User: The target is swinepox virus deoxyuridine 5'-triphosphate nucleotidohydrolase: MSLYVKCVKLSNNAIIPNRSMSGSAGYDLYSAYSYTVKPYNRILVRTDICLMIPDKCYGRISPRSGLSLNYNIDIGGGVIDSDYRGEIGIVFINNGCSDFNIKVGDRIAQIIFERVEYPIMEEVKCLEDTERGNSGFGSSGM

The starting antibody Fv, numbered sequentially along each chain, is: VH: QVQLVQSGAEVKKPGASVKVSCKAFGYLFLAYSIHWVRQAPGQGLEWVGWIDTLDGKTNYAQKFQGRVTMTRDTSISTAYMELSRLRSDDTAVYYCAREEELSGSLDIWGQGTMVTVSS VL: DIQMTQSPSSVSASVGDRVTIACRASESVYIKLNWYQQRPGKAPQLLIYAASNLESGVPSRFSGSGSGTDFTLTINSLQPEDFATYYCQQDLKDPWTFGGGTKLEIK

Here is the predicted structure of the unmutated complex.
């Protein structure tokens, strides 16, 4: 049985998310509008899509590695719950020193669909030791 | 100056292999994928395949699956396309082209490498 | 595979004319449609990406329109350097596919 994410386009400029290469985790997210993002500023980039993400999954909007490497781009926020039906917006952060120009149809982020568990939180007074203990932070326990 | 420079023309016999190189200048090679597109004499453009220069993943058109291998050497910013078991209908100009990061279009093309396969 | 069909296969026109070239995809490519110009003996050059975005350095007499399956390249007031072959290309799904080309010849 194939898992589906239903996608609605809100305009002719919208592009449904797709994987750019076999085996990649991320689906490209596209801008439906043009923007100029000033250095050290952020904007909300609209995609003109809505998604129905399956139960027990969520969408995580992530930077594209090429944009992070070449242009110091980062993504803010980015958790899309399975019951969210609003427009998908991308908090696009320009940490570079030059204007970053976005055109209609540009691939400016990606979305990864991840399974998630909802454990019951149980408060305890102490945790049981493990073979590892707290050695991951050295002797100071940082 | 951003450019792609390809290796020189090749003449091969049927059944041989050819390896074409494509060296990148003036930009961060690892940040952009490289596509290969060929053009037989007097004909249109035909996509051969693509390589992600960062991790080396490839995808080939079905027609070339099993005969083409695309690789890169990141230390010298160079992509390669090797085509084996050549036949006369592989005679074409072979282009490398850079995939633009935002649009996905092919914004920078090499000058082309003529590969002639004659019996 | 997504088939790209261009029409016409060739067109004769004069300097100063307006020319339109059509490209049809066998299934929706949204706006993931590019146009390339190839002069004789040269590599292709990108003209338009995402259906309507003009590549930097391309003269404003070139324009693109369309979405889904039907796309048009328009050249207003042809210049001598515009006599070349034009290709559309979709970049939505592998394998990427090109139209058959439209040769624009001087009348």
């Amino acid at each position: 049985m194939s898992l589906y994410v239903k996608c609605v386009k809100l305009s002719n400029n919208a592009i449904i998310p797709n994987r750019s290469m076999s085996g990649s985790a991320g689906y490209d997210l596209y801008s439906a509008y043009s923007y100029t993002v000033k250095p050290y500023n952020r904007i909300l980039v609209r995609t003109d899509i809505c998604l129905m993400i399956p139960d027990k999954c969520y969408g995580r909007i992530s930077p594209r590695s090429g944009l992070s490497l070449n242009y110091n781009i980062d993504i803010g926020g980015g958790v899309i719950d399975s019951d969210y039906r609003g427009e998908i917006g991308i908090v696009f952060i320009n940490n570079g020193c030059s204007d970053f120009n976005i055109k209609v149809g540009d691939r400016i982020a990606q979305i990864i669909f991840e399974r998630v568990e909802y454990p019951i939180m149980e408060e305890v007074k102490c945790l049981e030791d493990t073979e590892r203990g707290n050695s991951g932070f050295g002797s100071s326990g940082m | 100056q951003v450019q792609l420079v390809q290796s020189g023309a090749e003449v091969k016999k049927p059944g041989a292999s050819v390896k074409v190189s494509c060296k990148a200048f003036g930009y961060l090679f690892l940040a952009y994928s490289i596509h290969w597109v060929r053009q037989a004499p007097g004909q249109g453009l035909e996509w051969v395949g693509w390589i992600d220069t960062l991790d080396g993943k490839t995808n080939y058109a079905q027609k070339f699956q099993g005969r083409v291998t695309m690789t890169r050497d990141t230390s010298i910013s160079t992509a390669y396309m090797e085509l084996s078991r050549l036949r006369s209908d592989d005679t074409a100009v072979y282009y490398c082209a850079r995939e633009e990061e935002l649009s996905g279009s092919l914004d920078i093309w090499g000058q082309g490498t003529m590969v002639t396969v004659s019996s | 595979d997504i088939q790209m069909t261009q029409s016409p296969s060739s067109v004769s026109a004069s300097v100063g004319d307006r020319v339109t070239i059509a490209c049809r995809a066998s299934e929706s490519v949204y706006i993931k449609l590019n146009w390339y110009q190839q002069r004789p003996g040269k590599a292709p050059q990108l003209l338009i990406y995402a259906a309507s975005n003009l590549e930097s350095g391309v003269p404003s007499r070139f324009s693109g329109s369309g979405s889904g399956t039907d796309f048009t390249l328009t050249i207003n007031s042809l210049q001598p350097e515009d006599f070349a072959t034009y290709y559309c290309q979709q970049d939505l799904k592998d394998p990427w596919t090109f139209g058959g080309g439209t040769k624009l010849e001087i009348k």

Model: Every structure and binding effect here is computed rather than measured.

User: What comes of heavy glutamate 101 to tyrosine, heavy glycine 104 to tyrosine and light tyrosine 30 to isoleucine?

Model: The glutamate pairs with target Arg64, the glycine grazes Arg107, and light Tyr30 covers target Lys9, Ile15 and Ile16. Predicted affinity decreases sharply. Both new tyrosines find contacts, but losing the salt bridge and some light-chain packing probably outweighs them.

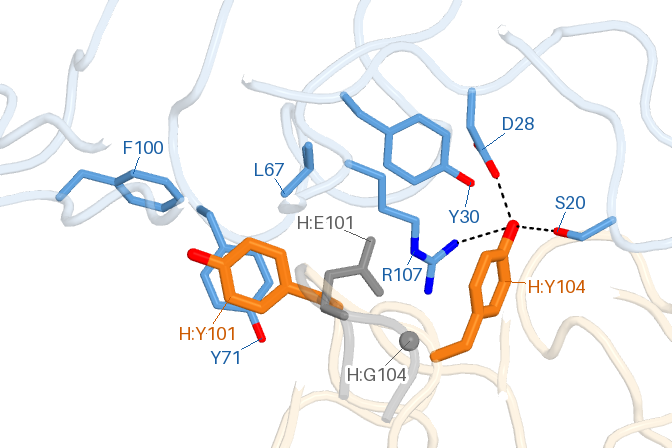
Heavy glutamate 101 and glycine 104 to tyrosine (old gray, new orange), with target Leu67 and Arg107 (blue). Throughout, dashed lines are the polar contacts of just the one model drawn; the discussion ignores those that don't recur across predictions.

User: And heavy alanine 31 to asparagine with light alanine 50 to tyrosine?

Model: The first skims target Leu69 and Asn70, the second Val104 and Gly105. The variant ranks lower. Hydrogen bonds form to target Asn70, Gly105 and Asp106, perhaps not repaying lost hydrophobic packing nearby.

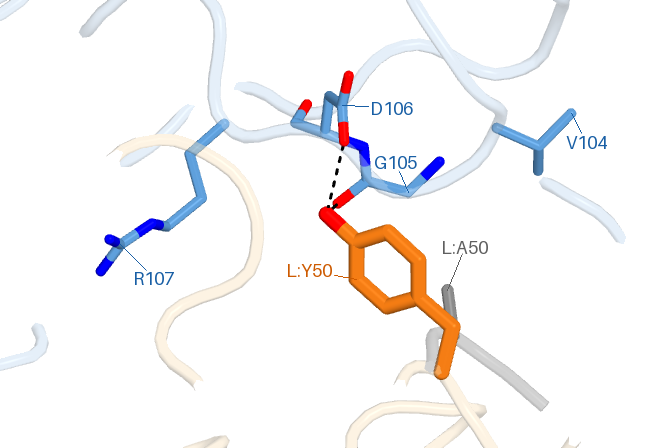
Light alanine 50 to tyrosine, with target Gly105 and Asp106.

User: What about heavy tyrosine 32 to phenylalanine, heavy glutamate 100 to tryptophan, light alanine 50 to tyrosine and light leucine 92 to glutamine?

Model: Heavy Tyr32 hydrogen-bonds to target Tyr71; the glutamate and leucine backbones bond to Arg107 and Asn18. The set is predicted to be deleterious. Those backbone bonds survive, so the likelier costs are the missing hydroxyl and a broken salt bridge to target Arg64.

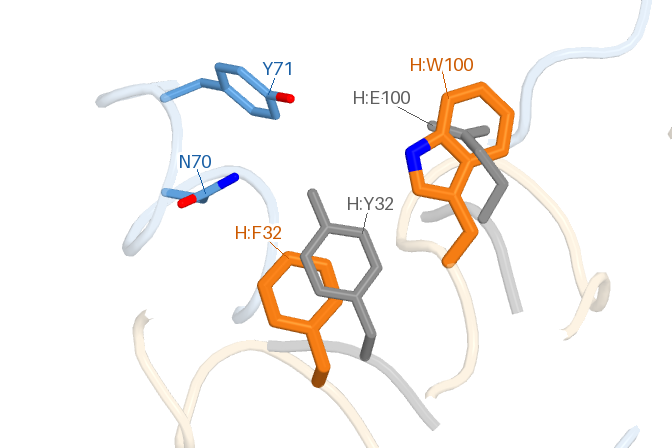
Heavy tyrosine 32 to phenylalanine and glutamate 100 to tryptophan, with target Asn70 and Tyr71.

User: Heavy phenylalanine 29 to lysine and heavy glutamate 101 to glutamine?

Model: The phenylalanine has no stable partner, while the glutamate pairs with target Arg64. This ranks slightly higher and becomes the reference. Lysine lies against target Asn70 and Tyr71, and glutamine hydrogen-bonds to Asn70, plausibly offsetting the lost salt bridge.

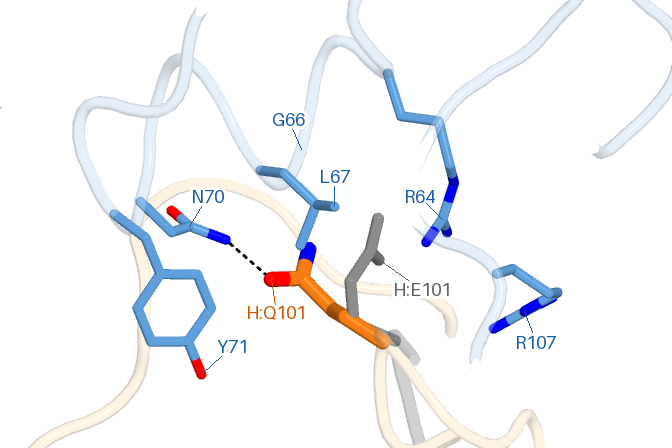
Heavy glutamate 101 to glutamine, with target Arg64 and Asn70.

User: How about heavy lysine 29 to phenylalanine, alanine 31 to valine and aspartate 52 to leucine, plus light valine 29 to isoleucine?

Model: The lysine and alanine engage target Asn70; the others lack lasting contacts. Predicted affinity decreases. Leucine reaches target Ser22 and Gly23, but losing the lysine's packing and the alanine's backbone bond may matter more.

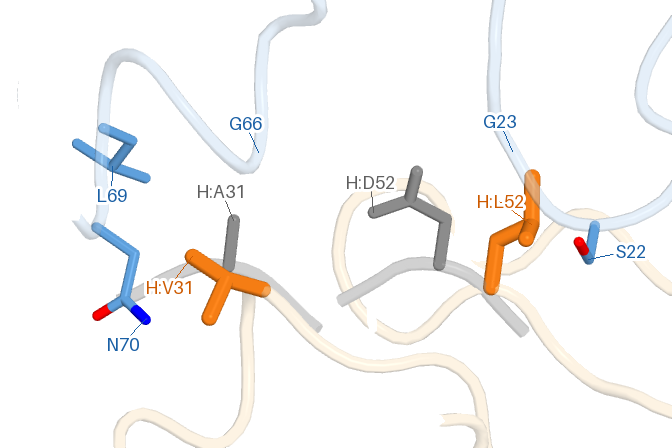
Heavy alanine 31 to valine and aspartate 52 to leucine, with target Ser22 and Asn70.

User: Heavy serine 103 to methionine with light tyrosine 30 to phenylalanine?

Model: The serine brushes target Asp106 and Arg107; the tyrosine covers Lys9, Ile15 and Ile16. A weaker binder is expected. Phenylalanine keeps those contacts, while methionine reaches target Leu67 and Phe100, possibly shifting its loop, since heavy Glu99 loses its salt bridge to target Arg107.

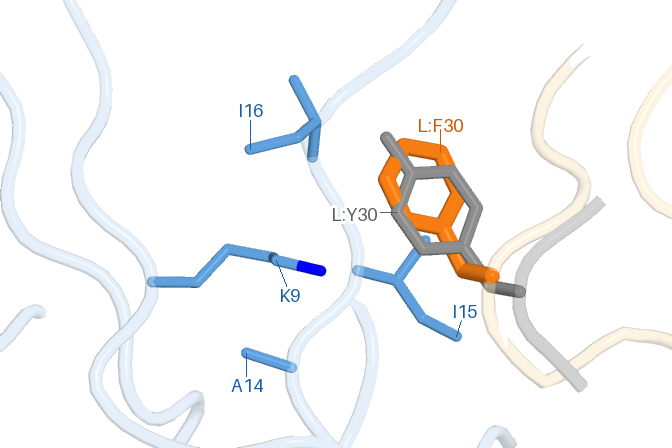
Light tyrosine 30 to phenylalanine, with target Lys9 and Ile15.

User: Heavy leucine 54 to phenylalanine, heavy leucine 102 to tryptophan and light aspartate 94 to tyrosine?

Model: Heavy Leu102 nestles against target Leu67, Phe100 and Asp106; the others make glancing contact. The set is predicted to be neutral. Added packing on target Leu69, Tyr71 and Ser20 may balance losing the Arg107 salt bridge.

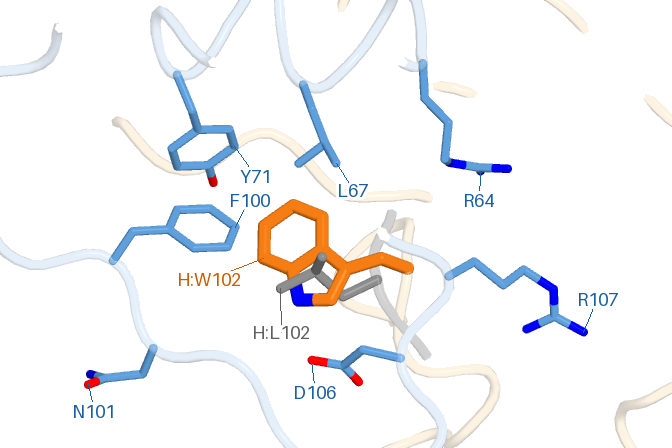
Heavy leucine 102 to tryptophan, with target Leu67, Tyr71 and Phe100.

User: What of heavy threonine 58 to histidine, leucine 102 to phenylalanine and serine 103 to glutamate, with light lysine 32 to isoleucine?

Model: The threonine is unengaged, the leucine and serine adjoin target Asp106, and the lysine bonds to Gly105's backbone. The variant ranks lower. Glutamate probably repels target Asp106, and both the Gly105 bond and the Arg107 salt bridge disappear.

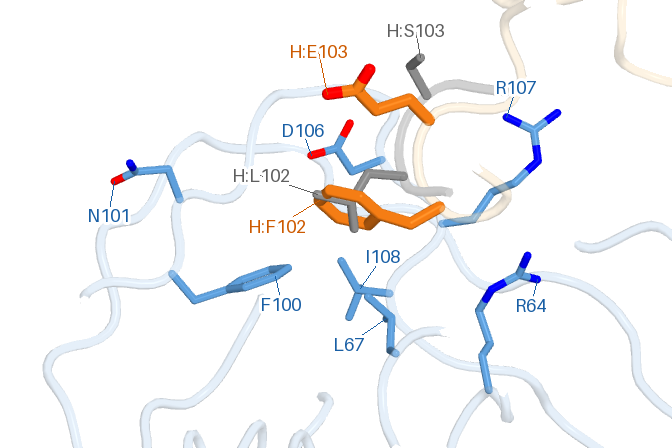
Heavy leucine 102 to phenylalanine and serine 103 to glutamate, with target Phe100 and Asp106.

User: Heavy lysine 29 to phenylalanine and alanine 31 to tyrosine?

Model: Both old residues touch target Asn70. Predicted affinity decreases. Tyrosine takes over the packing on target Asn70 and Tyr71, but the third heavy-chain loop loses bonds to Arg107 and Asn70, a plausible cause.

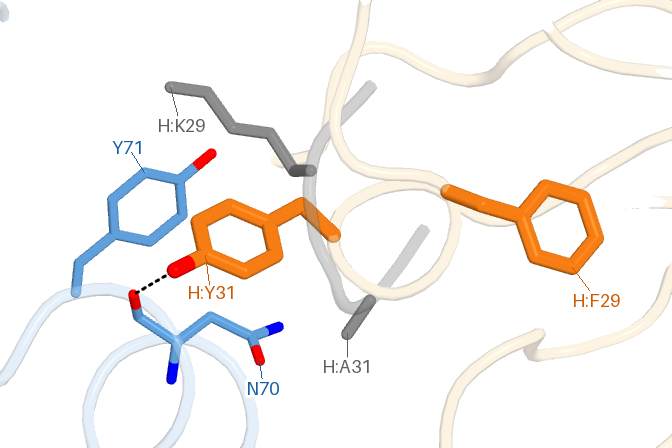
Heavy alanine 31 to tyrosine and lysine 29 to phenylalanine, old binder overlaid on the new pose, with target Asn70 and Tyr71.

User: Heavy leucine 54 to tyrosine, glutamine 101 to glutamate and serine 103 to threonine?

Model: The glutamine bonds to target Asn70, while the leucine skims Leu69 and the serine Asp106. The ranking hardly moves. Tyrosine settles on target Leu69, glutamate keeps the Asn70 bond and threonine stays peripheral, suggesting a largely equivalent interface.

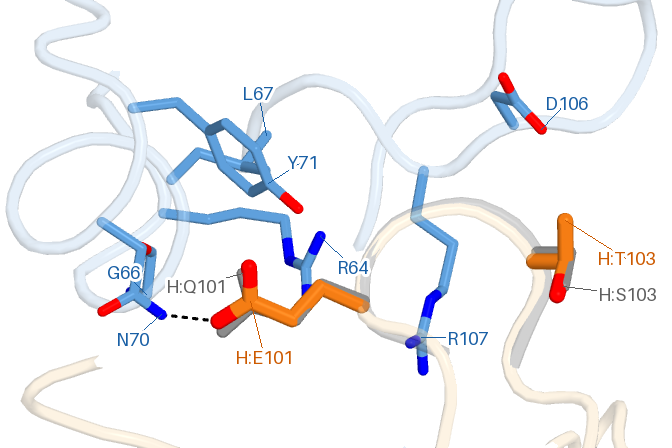
Heavy glutamine 101 to glutamate and serine 103 to threonine, with target Asn70 and Asp106.

User: And heavy lysine 29 to threonine with light aspartate 94 to isoleucine?

Model: The lysine rests on target Asn70 and Tyr71; the aspartate grazes Met21. Predicted affinity is about unchanged. Threonine loses those contacts, but isoleucine gains packing against target Ser20 and Met21, perhaps an even trade.

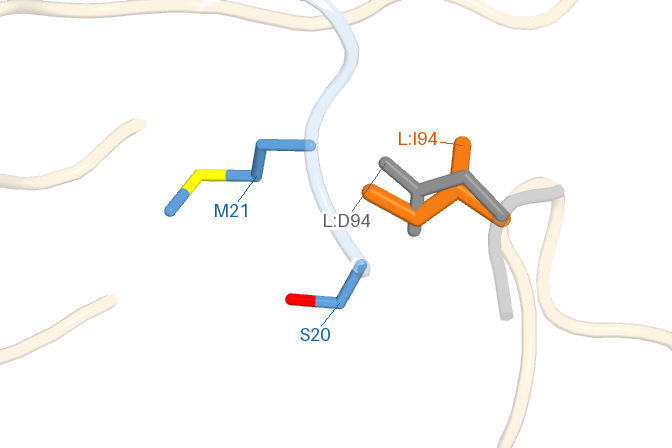
Light aspartate 94 to isoleucine, with target Ser20 and Met21.

User: Heavy alanine 31 to threonine and serine 103 to tryptophan?

Model: The alanine's backbone bonds to target Asn70, and the serine borders Asp106 and Arg107. The pair is predicted to be strongly deleterious. No reliable binding mode emerges, so contacts cannot explain why.

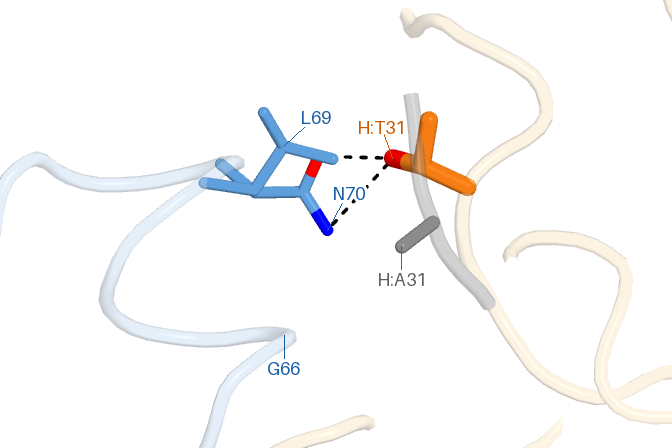
Heavy alanine 31 to threonine, with target Leu69 and Asn70.

User: What about heavy lysine 29 to phenylalanine, glutamate 100 to aspartate and glutamine 101 to aspartate?

Model: The lysine and glutamine contact target Asn70; the glutamate's backbone bonds to Arg107. These substitutions are predicted to be neutral. Heavy Asp101 restores a salt bridge to target Arg64, which may compensate for lost bonds to Asn70.

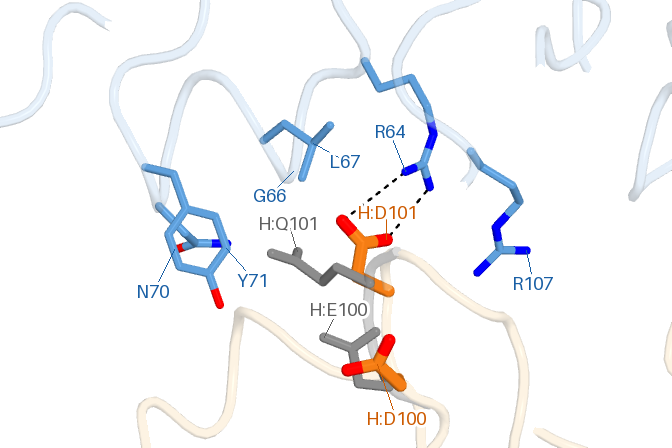
Heavy glutamate 100 and glutamine 101 to aspartate, with target Arg64 and Arg107.

User: Heavy leucine 102 to tryptophan with light tyrosine 30 to phenylalanine?

Model: The leucine meets target Leu67 and Phe100 and pairs backbones with Arg107; the tyrosine covers Lys9, Ile15 and Ile16. This ranks lower. Phenylalanine loses target Lys9, and tryptophan touches only Arg64. Since tryptophan fits in an earlier variant, its placement seems to depend on context.

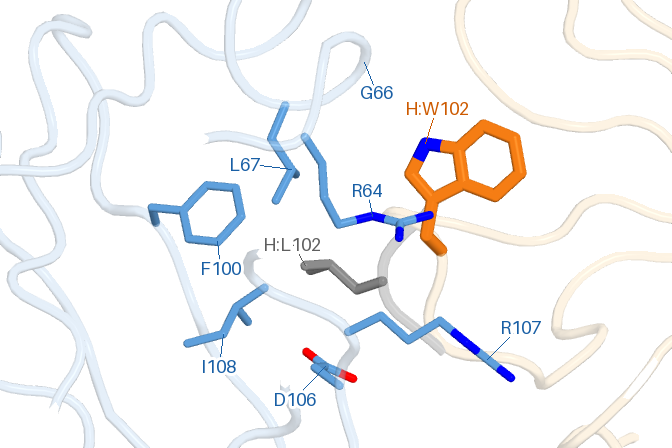
Heavy leucine 102 to tryptophan, with target Arg64 and Arg107.

User: Heavy leucine 54 to tryptophan, threonine 58 to leucine and asparagine 59 to leucine, plus light tyrosine 30 to leucine?

Model: Only the tyrosine is firmly engaged, on target Lys9, Ile15 and Ile16. The variant is expected to bind more weakly. Light Leu30 scarcely reaches that patch, probably outweighing gains on target Leu69 and Met21.

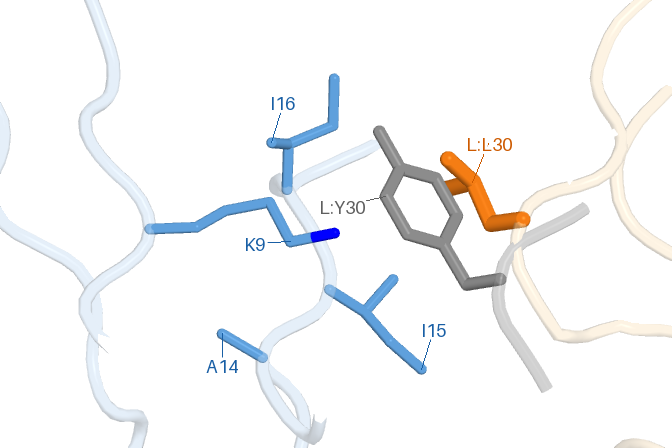
Light tyrosine 30 to leucine, with target Ile15 and Ile16.

User: Heavy aspartate 52 to leucine, heavy leucine 102 to proline and light leucine 92 to phenylalanine?

Model: The aspartate is unengaged, the heavy leucine meets target Leu67, Phe100 and Asp106, and the light leucine touches Asn18. The set is predicted to be beneficial and becomes the reference. Proline keeps that packing and the backbone pairing with target Arg107, perhaps stiffening the loop. Phenylalanine adds hydrophobic contact with target Ile15, while heavy Leu52 finds no partner.

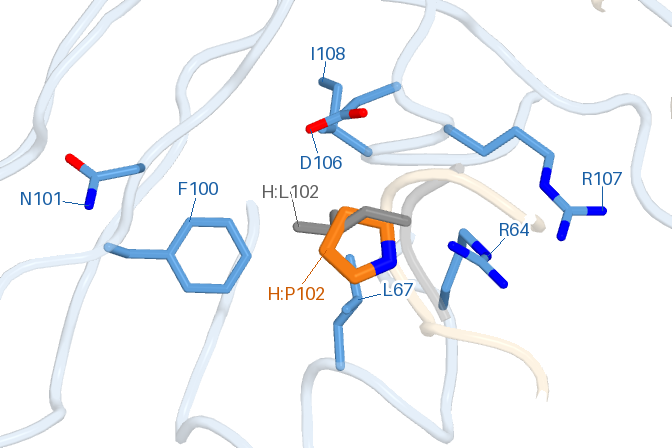
Heavy leucine 102 to proline, with target Leu67, Phe100 and Arg107.

User: Heavy lysine 29 to leucine, leucine 54 to tyrosine and serine 103 to proline, with light aspartate 94 to glutamate?

Model: The first two contact target Asn70 and Leu69; the others skim Asp106, Ser20 and Met21. Predicted affinity decreases steeply. The modelled complex is too uncertain to suggest a cause.

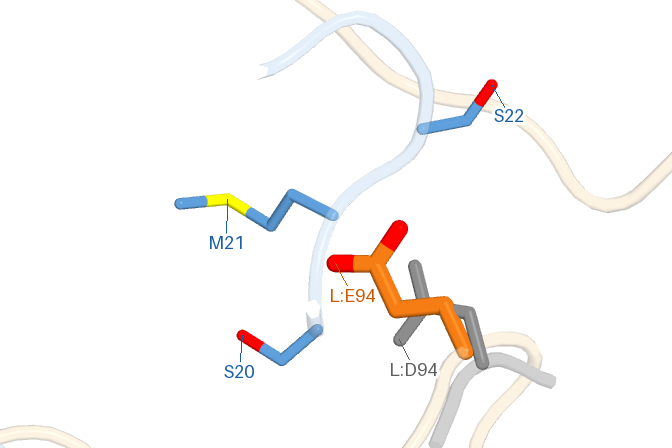
Light aspartate 94 to glutamate, with target Ser20 and Met21.

User: Heavy alanine 31 to valine, leucine 54 to tyrosine and glutamate 100 to aspartate, with light tyrosine 30 to glutamate?

Model: In order, the old residues bond to target Asn70, rest on Leu69, graze Tyr71, and cover Lys9, Ile15 and Ile16. This ranks higher and becomes the reference. Light Glu30 keeps the isoleucine packing, bonds to target Ile16's backbone and pairs with Lys9. Heavy Asp100 pairs with target Lys103, despite lying near Asp106. Valine loses contact and tyrosine stays on target Leu69, so the new salt bridges are the likeliest explanation.

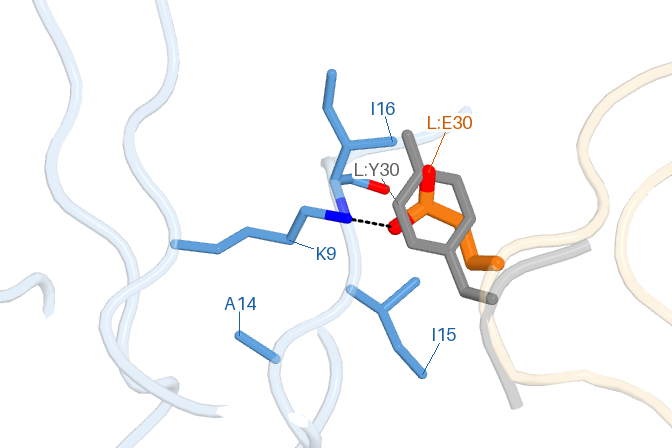
Light tyrosine 30 to glutamate, with target Lys9, Ile15 and Ile16.

User: Which design is best overall?

Model: That latest reference, which ranks far above the start: VH: QVQLVQSGAEVKKPGASVKVSCKAFGYLKLVYSIHWVRQAPGQGLEWVGWILTYDGKTNYAQKFQGRVTMTRDTSISTAYMELSRLRSDDTAVYYCAREDQPSGSLDIWGQGTMVTVSS VL: DIQMTQSPSSVSASVGDRVTIACRASESVEIKLNWYQQRPGKAPQLLIYAASNLESGVPSRFSGSGSGTDFTLTINSLQPEDFATYYCQQDFKDPWTFGGGTKLEIK

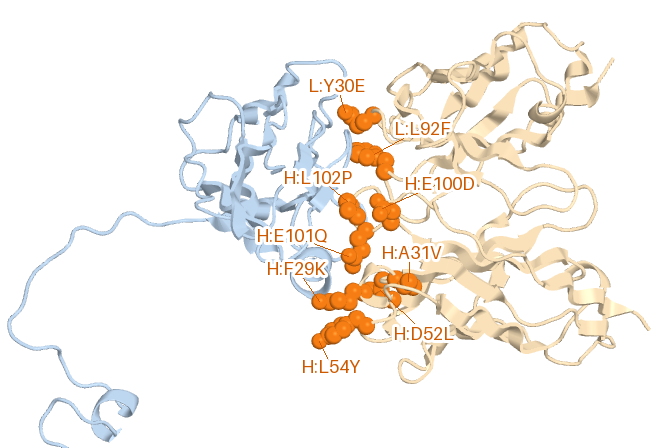
The final complex, target pale blue and binder pale orange, with substituted side chains as orange spheres.

User: What does this target want from a binder?

Model: Substitutions always come in groups here, so individual credit is tentative. The predictions favor a third heavy-chain loop anchored on target Arg107, through a salt bridge from heavy Glu99 and backbone pairing from a compact, nonpolar heavy 102, such as proline, against target Leu67. Heavy 101 accepts glutamine or an acid.

Around that anchor, they favor acids at light 30 and heavy 100 facing target Lys9 and Lys103, an aromatic at light 92 against target Ile15, and packing on target Asn70, which heavy Lys29 supplies.

They argue against hydrophobic replacements at light 30, tyrosine at light 50, and bulky, acidic or proline residues at heavy 103, where serine or threonine fits. Extra contacts tend not to pay when the salt bridge to target Arg107 is lost.